# Maturing an Antibody Fv Against a Bacterial Sensor Protein

The target is the sensor of ECF-type sigma factor from Chitinophagaceae, possibly one domain of it, and the binder is an antibody Fv. Structures and outcomes alike were computed, not measured: each mutation was judged by how a structure prediction model rated the resulting interface. Residues are numbered sequentially along each chain.

Target: MTEKFTLLLVLLININYICFAQPQQNSKRADSLQVEFLTKELDLTSEESDKLWPVYNNYKNEIRNIRKEDQSDQIVLDEKVLNIRKKYKDDFKAVLGSDERVNKLFVAEKNFMEMLRKELIKRNIKREGT

Starting design: VH: QVQLQESGPGLVAPSQSLSITCTVSGFSLTSYGVNWVRQPPGKGLEWLGMIYSDGDTDYNSALKSRLSISKDNSKSQVFLKMNSLHTDDTARYYCAREWRITMDYWGQGTTLTVSS VL: DIVLTQSPASLSASVGETVTITCRASGNLYFSLAWYQQKQGKSPQLLVYYTDRLADGVPSRFSGSGSGTQYSLKINSLQPDDFGSYYCQHADFWGITFGGGTKLEIK

The two are predicted to dock like this:
């Protein structure tokens, strides 16, 4: 009973954990898979990809840095993440051309992180079922 | 021109170890990862593992306990080592450049025969 | 844990025909699929990445498509140079998997 609730809470909070606590192998592969996923979801051209990924990488690095800080207040953490997203919104729009495509980028990012969480849960269940 | 070339021992006895070298040119190992893939005679392709540009590795989970991949960036060489060989390891072994979760350039492959 | 099953395992077709090779996944793929061509005695060559994008130098008579568990490689107007084996491949968070292959023979 409490184990399921604890696992759910850990996974819901785990954006910090995924970005920094994951094995280096998983981070590198996840980054490549994220690039593929976002490219398909946004139907990016090669020119758009060349312009987007440096900006997106800077954005992700700032998110990782915020999550690396010792944050006991989840509302403060969420506010800092939102402020970084607001900071990069115009830069993403300059590449993607519309607010609609920028929103699609953030929705696709959320969907990718949900897929990653589901795969981590599957791997943990297999380890425990051994 | 992007090129990869494998070199290995050709014939090895069971229970021994394999060491294959992949020599690359036309790109830097600090910019691209490299995959290892094998193909038994008359059969399909099997991914063995890879080394990323930063030196981290991933392995096929079924073979992980017997595999080691490493590289020397300055010599443009990637190394595959496999322990505890058995006859089922007889195959053509390829190295291939990682690109967009695919393998865009492949070596010619080198044949390993495991026989007593 | 995903298994890729290609069909047919082999097929024969005439020059000028159109053929379709399928790759079926044992579960939904969240990421895209690649296709490789391997001519007799040669190394594999990348044909398609991201499910439907042609690699550089690949003729437009090749096309990839699919989603979920069902993926296809279509070859229009077969040429004598198209014979060989074809492999699908996907990657996920844990590794890379190839399909079992399809052998295409041209008469």
């Amino acid at each position: 009973m409490t184990e399921k609730f604890t696992l759910l809470l850990v996974l819901l909070i785990n954006i910090n954990y995924i970005c920094f606590a994951q094995p280096q192998q998983n981070s590198k592969r996840a980054d490549s898979l994220q690039v593929e996923f976002l490219t398909k979801e946004l139907d990016l051209t090669s020119e758009e990809s060349d312009k987007l990924w440096p900006v997106y990488n800077n954005y992700k690095n700032e998110i990782r840095n915020i999550r690396k800080e010792d944050q006991s207040d989840q509302i403060v953490l969420d506010e800092k993440v939102l402020n970084i997203r607001k900071k990069y919104k115009d830069d993403f729009k300059a590449v993607l051309g519309s607010d609609e495509r920028v929103n699609k980028l953030f929705v696709a990012e959320k969907n990718f992180m949900e897929m990653l969480r589901k795969e981590l849960i599957k791997r943990n269940i297999k380890r425990e079922g051994t | 021109q992007v090129q990869l070339q494998e070199s290995g021992p050709g014939l090895v006895a069971p229970s021994q170890s394999l060491s294959i070298t992949c020599t690359v040119s036309g790109f830097s190992l600090t910019s691209y990862g490299v995959n290892w893939v094998r193909q038994p005679p008359g059969k399909g392709l099997e991914w063995l593992g890879m080394i990323y540009s930063d030196g981290d590795t991933d392995y096929n989970s079924a073979l992980k306990s017997r595999l080691s991949i490493s590289k020397d960036n300055s010599k443009s060489q990637v190394f595959l080592k496999m322990n505890s060989l058995h006859t089922d390891d007889t195959a053509r072994y390829y190295c291939a450049r990682e690109w967009r979760i695919t393998m865009d350039y492949w070596g010619q492959g080198t044949t390993l025969t495991v026989s007593s | 844990d995903i298994v890729l099953t290609q069909s047919p395992a082999s097929l024969s077709a005439s020059v000028g025909e159109t053929v379709t090779i399928t790759c079926r996944a044992s579960g939904n793929l969240y990421f895209s699929l690649a296709w490789y061509q391997q001519k007799q005695g040669k190394s594999p060559q990348l044909l398609v990445y991201y499910t439907d994008r042609l690699a550089d130098g690949v003729p437009s008579r090749f096309s990839g498509s699919g989603s979920g568990t069902q993926y296809s490689l279509k070859i229009n107007s077969l040429q004598p140079d198209d014979f060989g084996s074809y492999y699908c491949q996907h990657a996920d968070f844990w590794g890379i998997t190839f399909g079992g292959g399809t052998k295409l023979e041209i008469k």

## The light-chain loops

Trial 1 mutated light Asp92 to Ser in CDR3. The aspartate had made only marginal contact with the target's Arg29 and Leu33. The mutant scored above the starting design and became the parent. Ser92 formed a hydrogen bond to Arg29 through its backbone, not its side chain. Nearby, heavy Asp56 paired with target Lys28, heavy Arg100 with target Glu36, and light Tyr30 hydrogen-bonded to target Glu119. These neighboring polar contacts probably account for more of the gain than the serine side chain does.

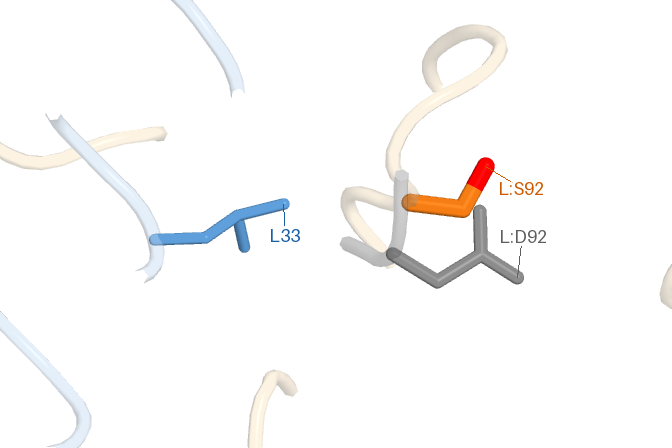
Light Asp92 to Ser beside target Leu33, with the old side chain in gray, the new one in orange and the target in blue. Only one of the repeated predictions is pictured each time, with dashes for its possible hydrogen bonds; the description keeps to bonds found in a majority of the models.

Trial 2 combined three light-chain mutations: Tyr30 to Lys, Asp52 to Ser and Trp94 to Ser. Tyr30 had touched target Met115 and Glu119, with a hydrogen bond to the latter; Asp52 had formed a salt bridge with target Lys40; Trp94 had covered target Leu120 and Arg123. The triple mutant was a poorer predicted binder, so the parent stayed. Lys30 kept only Met115, Ser52 touched nothing, Ser94 merely grazed Glu119 and Arg123, and the binder settled differently on the target. Lost contact surface may be to blame, but the three effects cannot be separated.

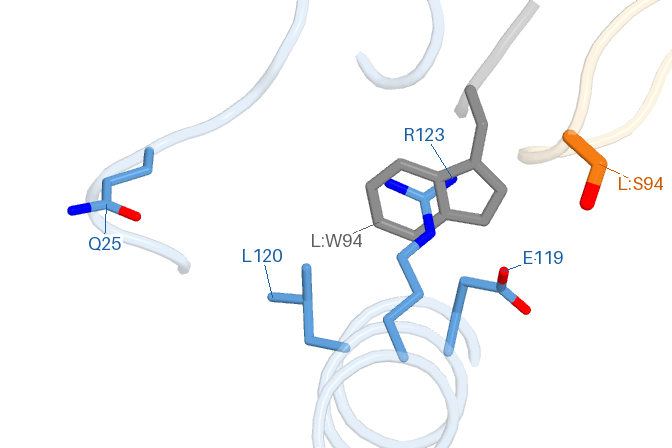
Light Trp94 to Ser, drawn with target Gln25, Glu119, Leu120 and Arg123.

## Heavy CDR2 with the light-chain loops

Trial 3 also joined three mutations: heavy Tyr52 to Trp, light Tyr30 to Ile and light Asp52 to Ser. Heavy Tyr52 had rested on target Lys28, while the two light residues held the contacts described in trial 2. This combination outperformed the parent in silico and replaced it. Trp52 spread over target Lys28, Arg29 and Ser32. Ile30 met target Phe37 and Met115, and its backbone hydrogen-bonded to Lys40. Ser52 again made no contact. Heavy Asp54 exchanged its salt bridge with Lys28 for a side-chain hydrogen bond to that residue's backbone. The broader tryptophan and the greasy isoleucine plausibly helped, though neither was tested alone.

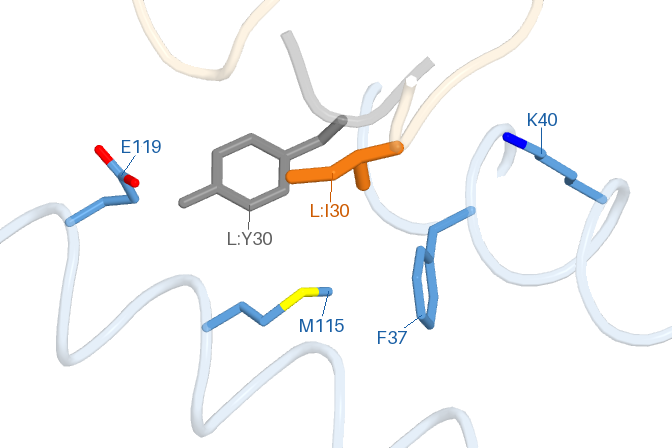
Light Tyr30 to Ile, drawn with target Phe37, Lys40, Met115 and Glu119.

Trial 4 mutated heavy Ser53 to Glu. The serine had lain at the edge of target Lys28, with little contact. The mutant scored far below the parent, which was kept. Glu53 did press against Lys28, as opposite charges might suggest, but no salt bridge appeared, and neighboring Asp54 lost its hydrogen bond to the Lys28 backbone. Added bulk and negative charge next to Asp54 may have cost more than they brought.

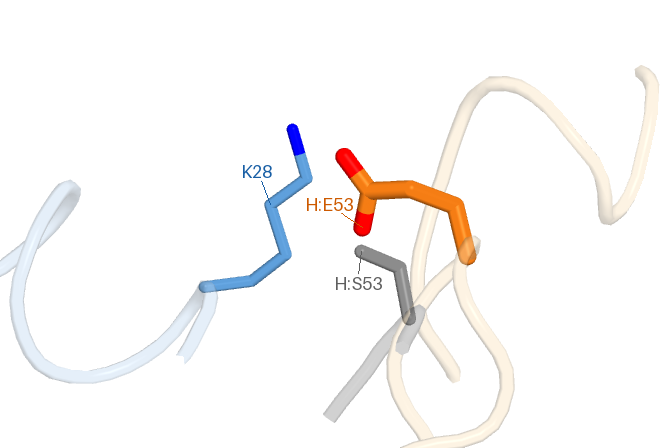
Heavy Ser53 to Glu beside target Lys28.

Trial 5 mutated light Phe93 to Val. The phenylalanine, in CDR3, had sat among target Leu33, Phe112, Met115, Leu116 and Glu119. In silico, the mutant underperformed the parent by a wide margin and was dropped. Val93 reached only Leu116, the binding pose moved, and heavy Asp54 lost its hydrogen bond to Lys28. Valine is probably too small to fill this largely greasy site.

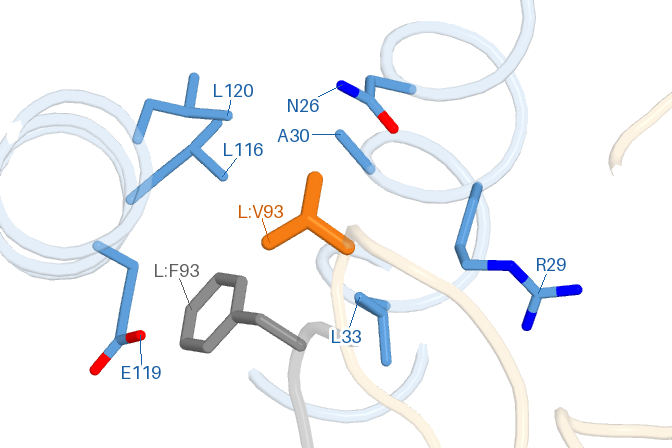
Light Phe93 to Val, drawn with target Asn26, Arg29, Ala30, Leu33, Leu116, Glu119 and Leu120.

## Heavy CDR3 and light CDR1

Trial 6 mutated heavy Ile101 to Thr. The isoleucine had leaned on target Glu36. The mutant scored below the parent, which remained in place. Yet Thr101 touched target Ser32 and Leu33 and hydrogen-bonded to Glu36, and light Ser32 gained hydrogen bonds to Glu36 too. The local contacts therefore do not explain the drop. Losses in heavy CDR2, where Trp52 left target Ser32 and Asp54 lost its hydrogen bond, may have contributed.

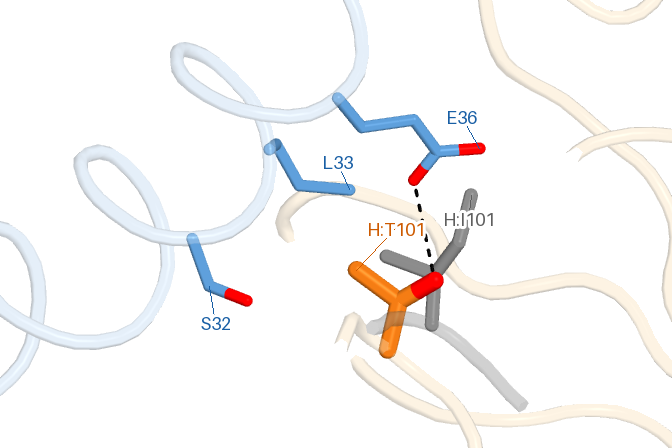
Heavy Ile101 to Thr, drawn with target Ser32, Leu33 and Glu36.

Trial 7 mutated light Ile30 to Phe. The isoleucine had contacted target Phe37 and Met115, with a backbone hydrogen bond to Lys40. The result was a far poorer predicted binder, and the parent was retained. Phe30 held on to Met115 alone, and the whole pose shifted. The larger aromatic ring was probably too bulky for the place isoleucine had occupied.

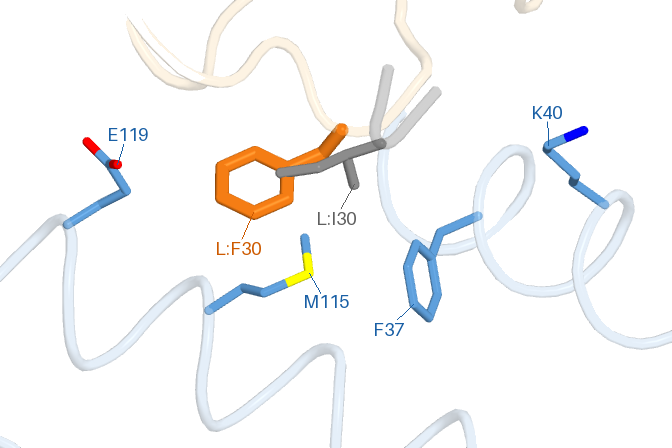
Light Ile30 to Phe, drawn with target Phe37, Lys40, Met115 and Glu119.

Trial 8 mutated the same light Ile30, with the same starting contacts, to Lys. Again the mutant scored below the parent and was not carried forward. Lys30 touched Met115 but lost Phe37 and the backbone hydrogen bond to Lys40. A positive charge is likely a poor match for greasy neighbors and a nearby target lysine.

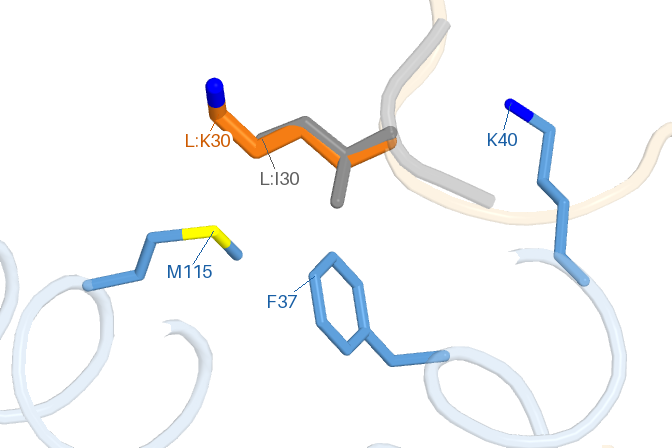
Light Ile30 to Lys, drawn with target Phe37, Lys40 and Met115.

## Light CDR2 and light CDR3

Trial 9 mutated light Tyr50 to Arg. The tyrosine had touched target Thr39 and Lys40, its side chain hydrogen-bonding to the Thr39 backbone. The mutant was a better predicted binder and became the new parent. Arg50 formed a salt bridge with target Glu36 and still touched Thr39. Opposite charges suit each other here, though heavy Arg100 lost its own salt bridge with Glu36, so the contacts explain the gain only in part.

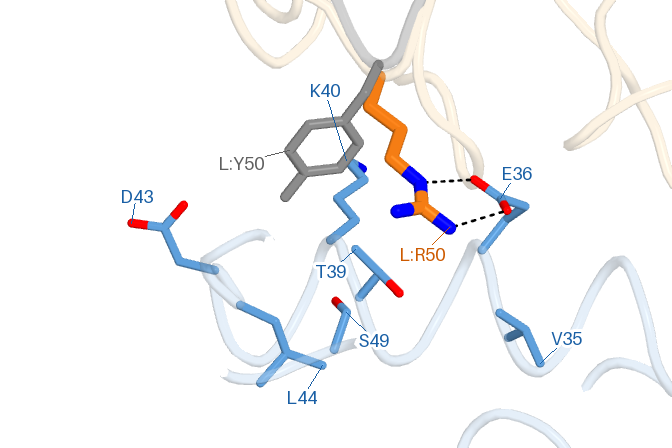
Light Tyr50 to Arg, drawn with target Val35, Glu36, Thr39, Lys40, Asp43, Leu44 and Ser49.

Trial 10 mutated light Arg53 to Tyr. The arginine side chain had hydrogen-bonded to the backbone of target Leu44. The mutant scored level with the parent, which was kept. Tyr53 hydrogen-bonded to the backbone of Leu44, Thr45 and Ser46. Both side chains can form such bonds, which may be why the exchange was tolerated; the additional ones brought no predicted advantage.

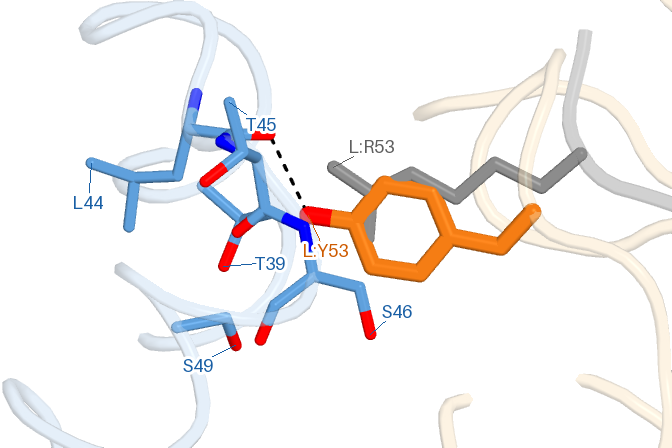
Light Arg53 to Tyr, drawn with target Thr39, Leu44, Thr45, Ser46 and Ser49.

Trial 11 mutated light Trp94 to His. The tryptophan had covered target Arg29, Glu119, Leu120 and Arg123 and hydrogen-bonded to Glu119. The two designs were nearly indistinguishable in silico, and the parent stayed. His94 kept just the hydrogen bond to Glu119. That shared polar contact may matter more than the tryptophan's wider coverage.

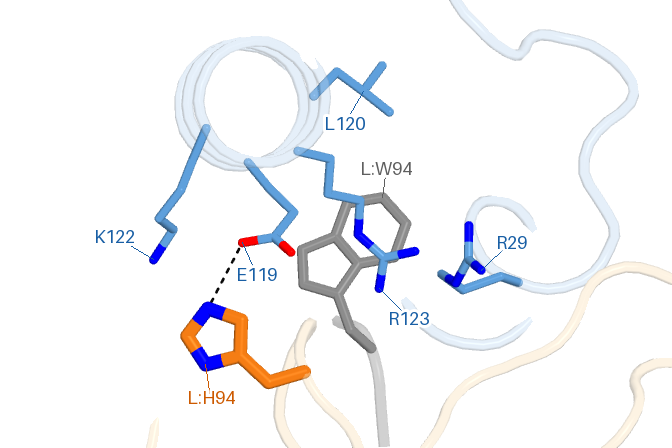
Light Trp94 to His, drawn with target Arg29, Glu119, Leu120, Lys122 and Arg123.

## The heavy-chain loops and light CDR1

Trial 12 mutated heavy Thr57 to Asp. The threonine had lain at the fringe of target Arg29 and Arg123. The outcome was about even with the parent, which was not replaced. Asp57 came no closer to either arginine, so its favorable charge probably had little to act on.

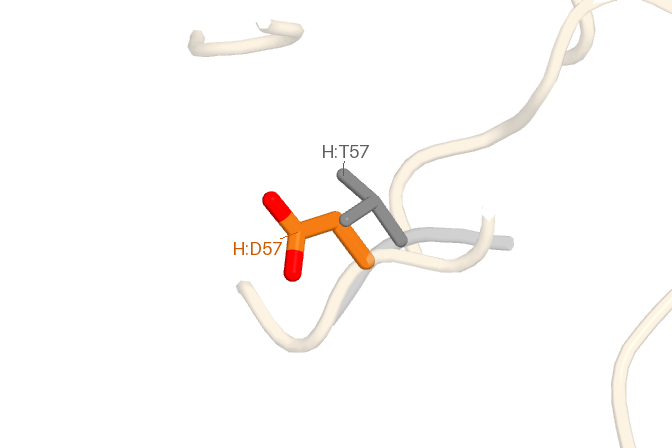
Heavy Thr57 to Asp, with no target residue close enough to be drawn.

Trial 13 mutated heavy Ile101 to Asn, removing the isoleucine that leaned on target Glu36. The mutant scored far below the parent and was set aside. Asn101 hydrogen-bonded to the side chain and backbone of target Ser32, but heavy Asp54 lost its hydrogen bond to Lys28 and heavy Asp56 its salt bridge with Arg29. A polar side chain seems a poor substitute for a greasy one here, even with new hydrogen bonds.

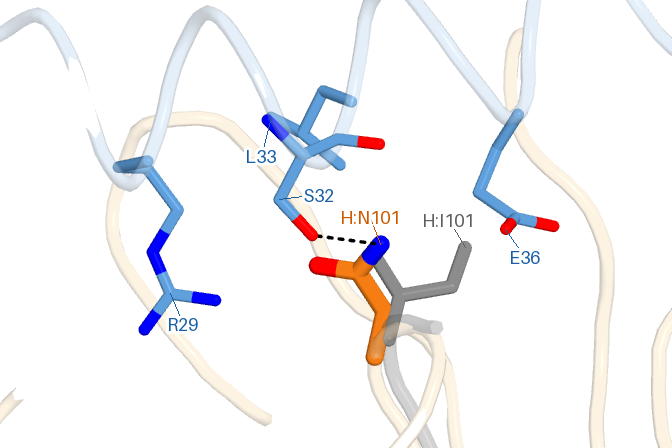
Heavy Ile101 to Asn, drawn with target Arg29, Ser32, Leu33 and Glu36.

Trial 14 mutated heavy Asp54 to Tyr. The aspartate had touched target Lys28 and hydrogen-bonded to its backbone. In silico, the mutant fell far short of the parent, which was kept. Tyr54 still touched Lys28 but made no hydrogen bond, and heavy Asp56 lost its salt bridge with Arg29. Losing a negative charge beside a lysine likely hurt.

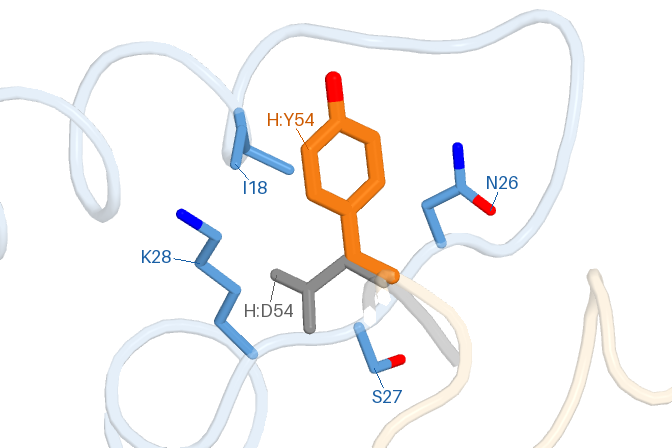
Heavy Asp54 to Tyr, with the old binder laid onto the new pose, drawn with target Ile18, Asn26, Ser27 and Lys28.

Trial 15 mutated light Ile30 to Val. The isoleucine held target Phe37, Met115 and the backbone hydrogen bond to Lys40. The mutant matched the parent, which remained the design to beat. Val30 preserved all three contacts, as might be expected of a similar, slightly smaller greasy side chain.

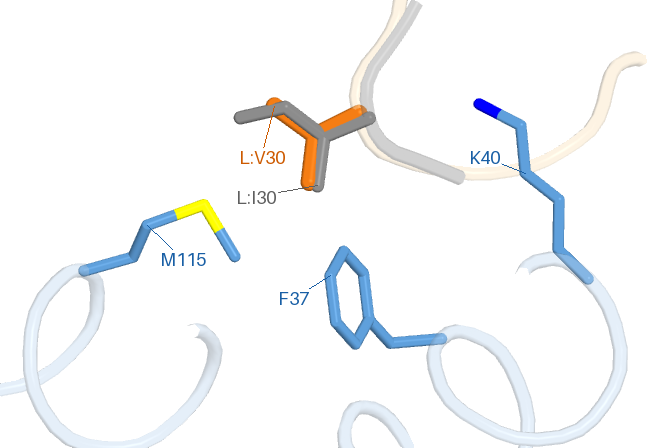
Light Ile30 to Val, drawn with target Phe37, Lys40 and Met115.

The best design overall was therefore the parent from trial 9, carrying heavy Tyr52 to Trp and light Tyr30 to Ile, Tyr50 to Arg, Asp52 to Ser and Asp92 to Ser. It scored far above the starting design, with a confidently predicted interface.

Final design: VH: QVQLQESGPGLVAPSQSLSITCTVSGFSLTSYGVNWVRQPPGKGLEWLGMIWSDGDTDYNSALKSRLSISKDNSKSQVFLKMNSLHTDDTARYYCAREWRITMDYWGQGTTLTVSS VL: DIVLTQSPASLSASVGETVTITCRASGNLIFSLAWYQQKQGKSPQLLVYRTSRLADGVPSRFSGSGSGTQYSLKINSLQPDDFGSYYCQHASFWGITFGGGTKLEIK

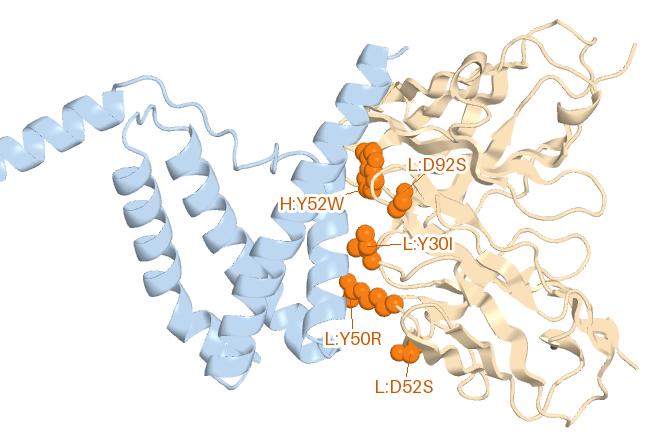
The whole final complex, with the target in pale blue, the binder in pale orange and the side chains that differ from the start as orange spheres.

## What this target wants from a binder

The predictions favor a greasy core flanked by charge. Light position 93 wants a large aromatic: phenylalanine reaches target Leu33, Phe112, Met115 and Leu116, and valine fell far short. Light position 30 favors isoleucine or valine against Phe37 and Met115; avoid phenylalanine and lysine. Heavy position 101 favors isoleucine over threonine or asparagine, whatever hydrogen bonds those gain.

Around target Lys28 and Arg29, keep heavy Asp54, and do not put glutamate at neighboring position 53. Tryptophan at heavy 52 looks promising, but was tried only in combination. Light Arg50 suits target Glu36.

Other positions are more forgiving. Light 53 accepts arginine or tyrosine, light 94 tryptophan or histidine, and heavy 57 threonine or aspartate. Serine is favored at light 92. At light 52 it appeared in one better and one poorer combination, so its own effect remains open. Above all, a new contact is no guarantee of a better prediction: check what its neighbors lose.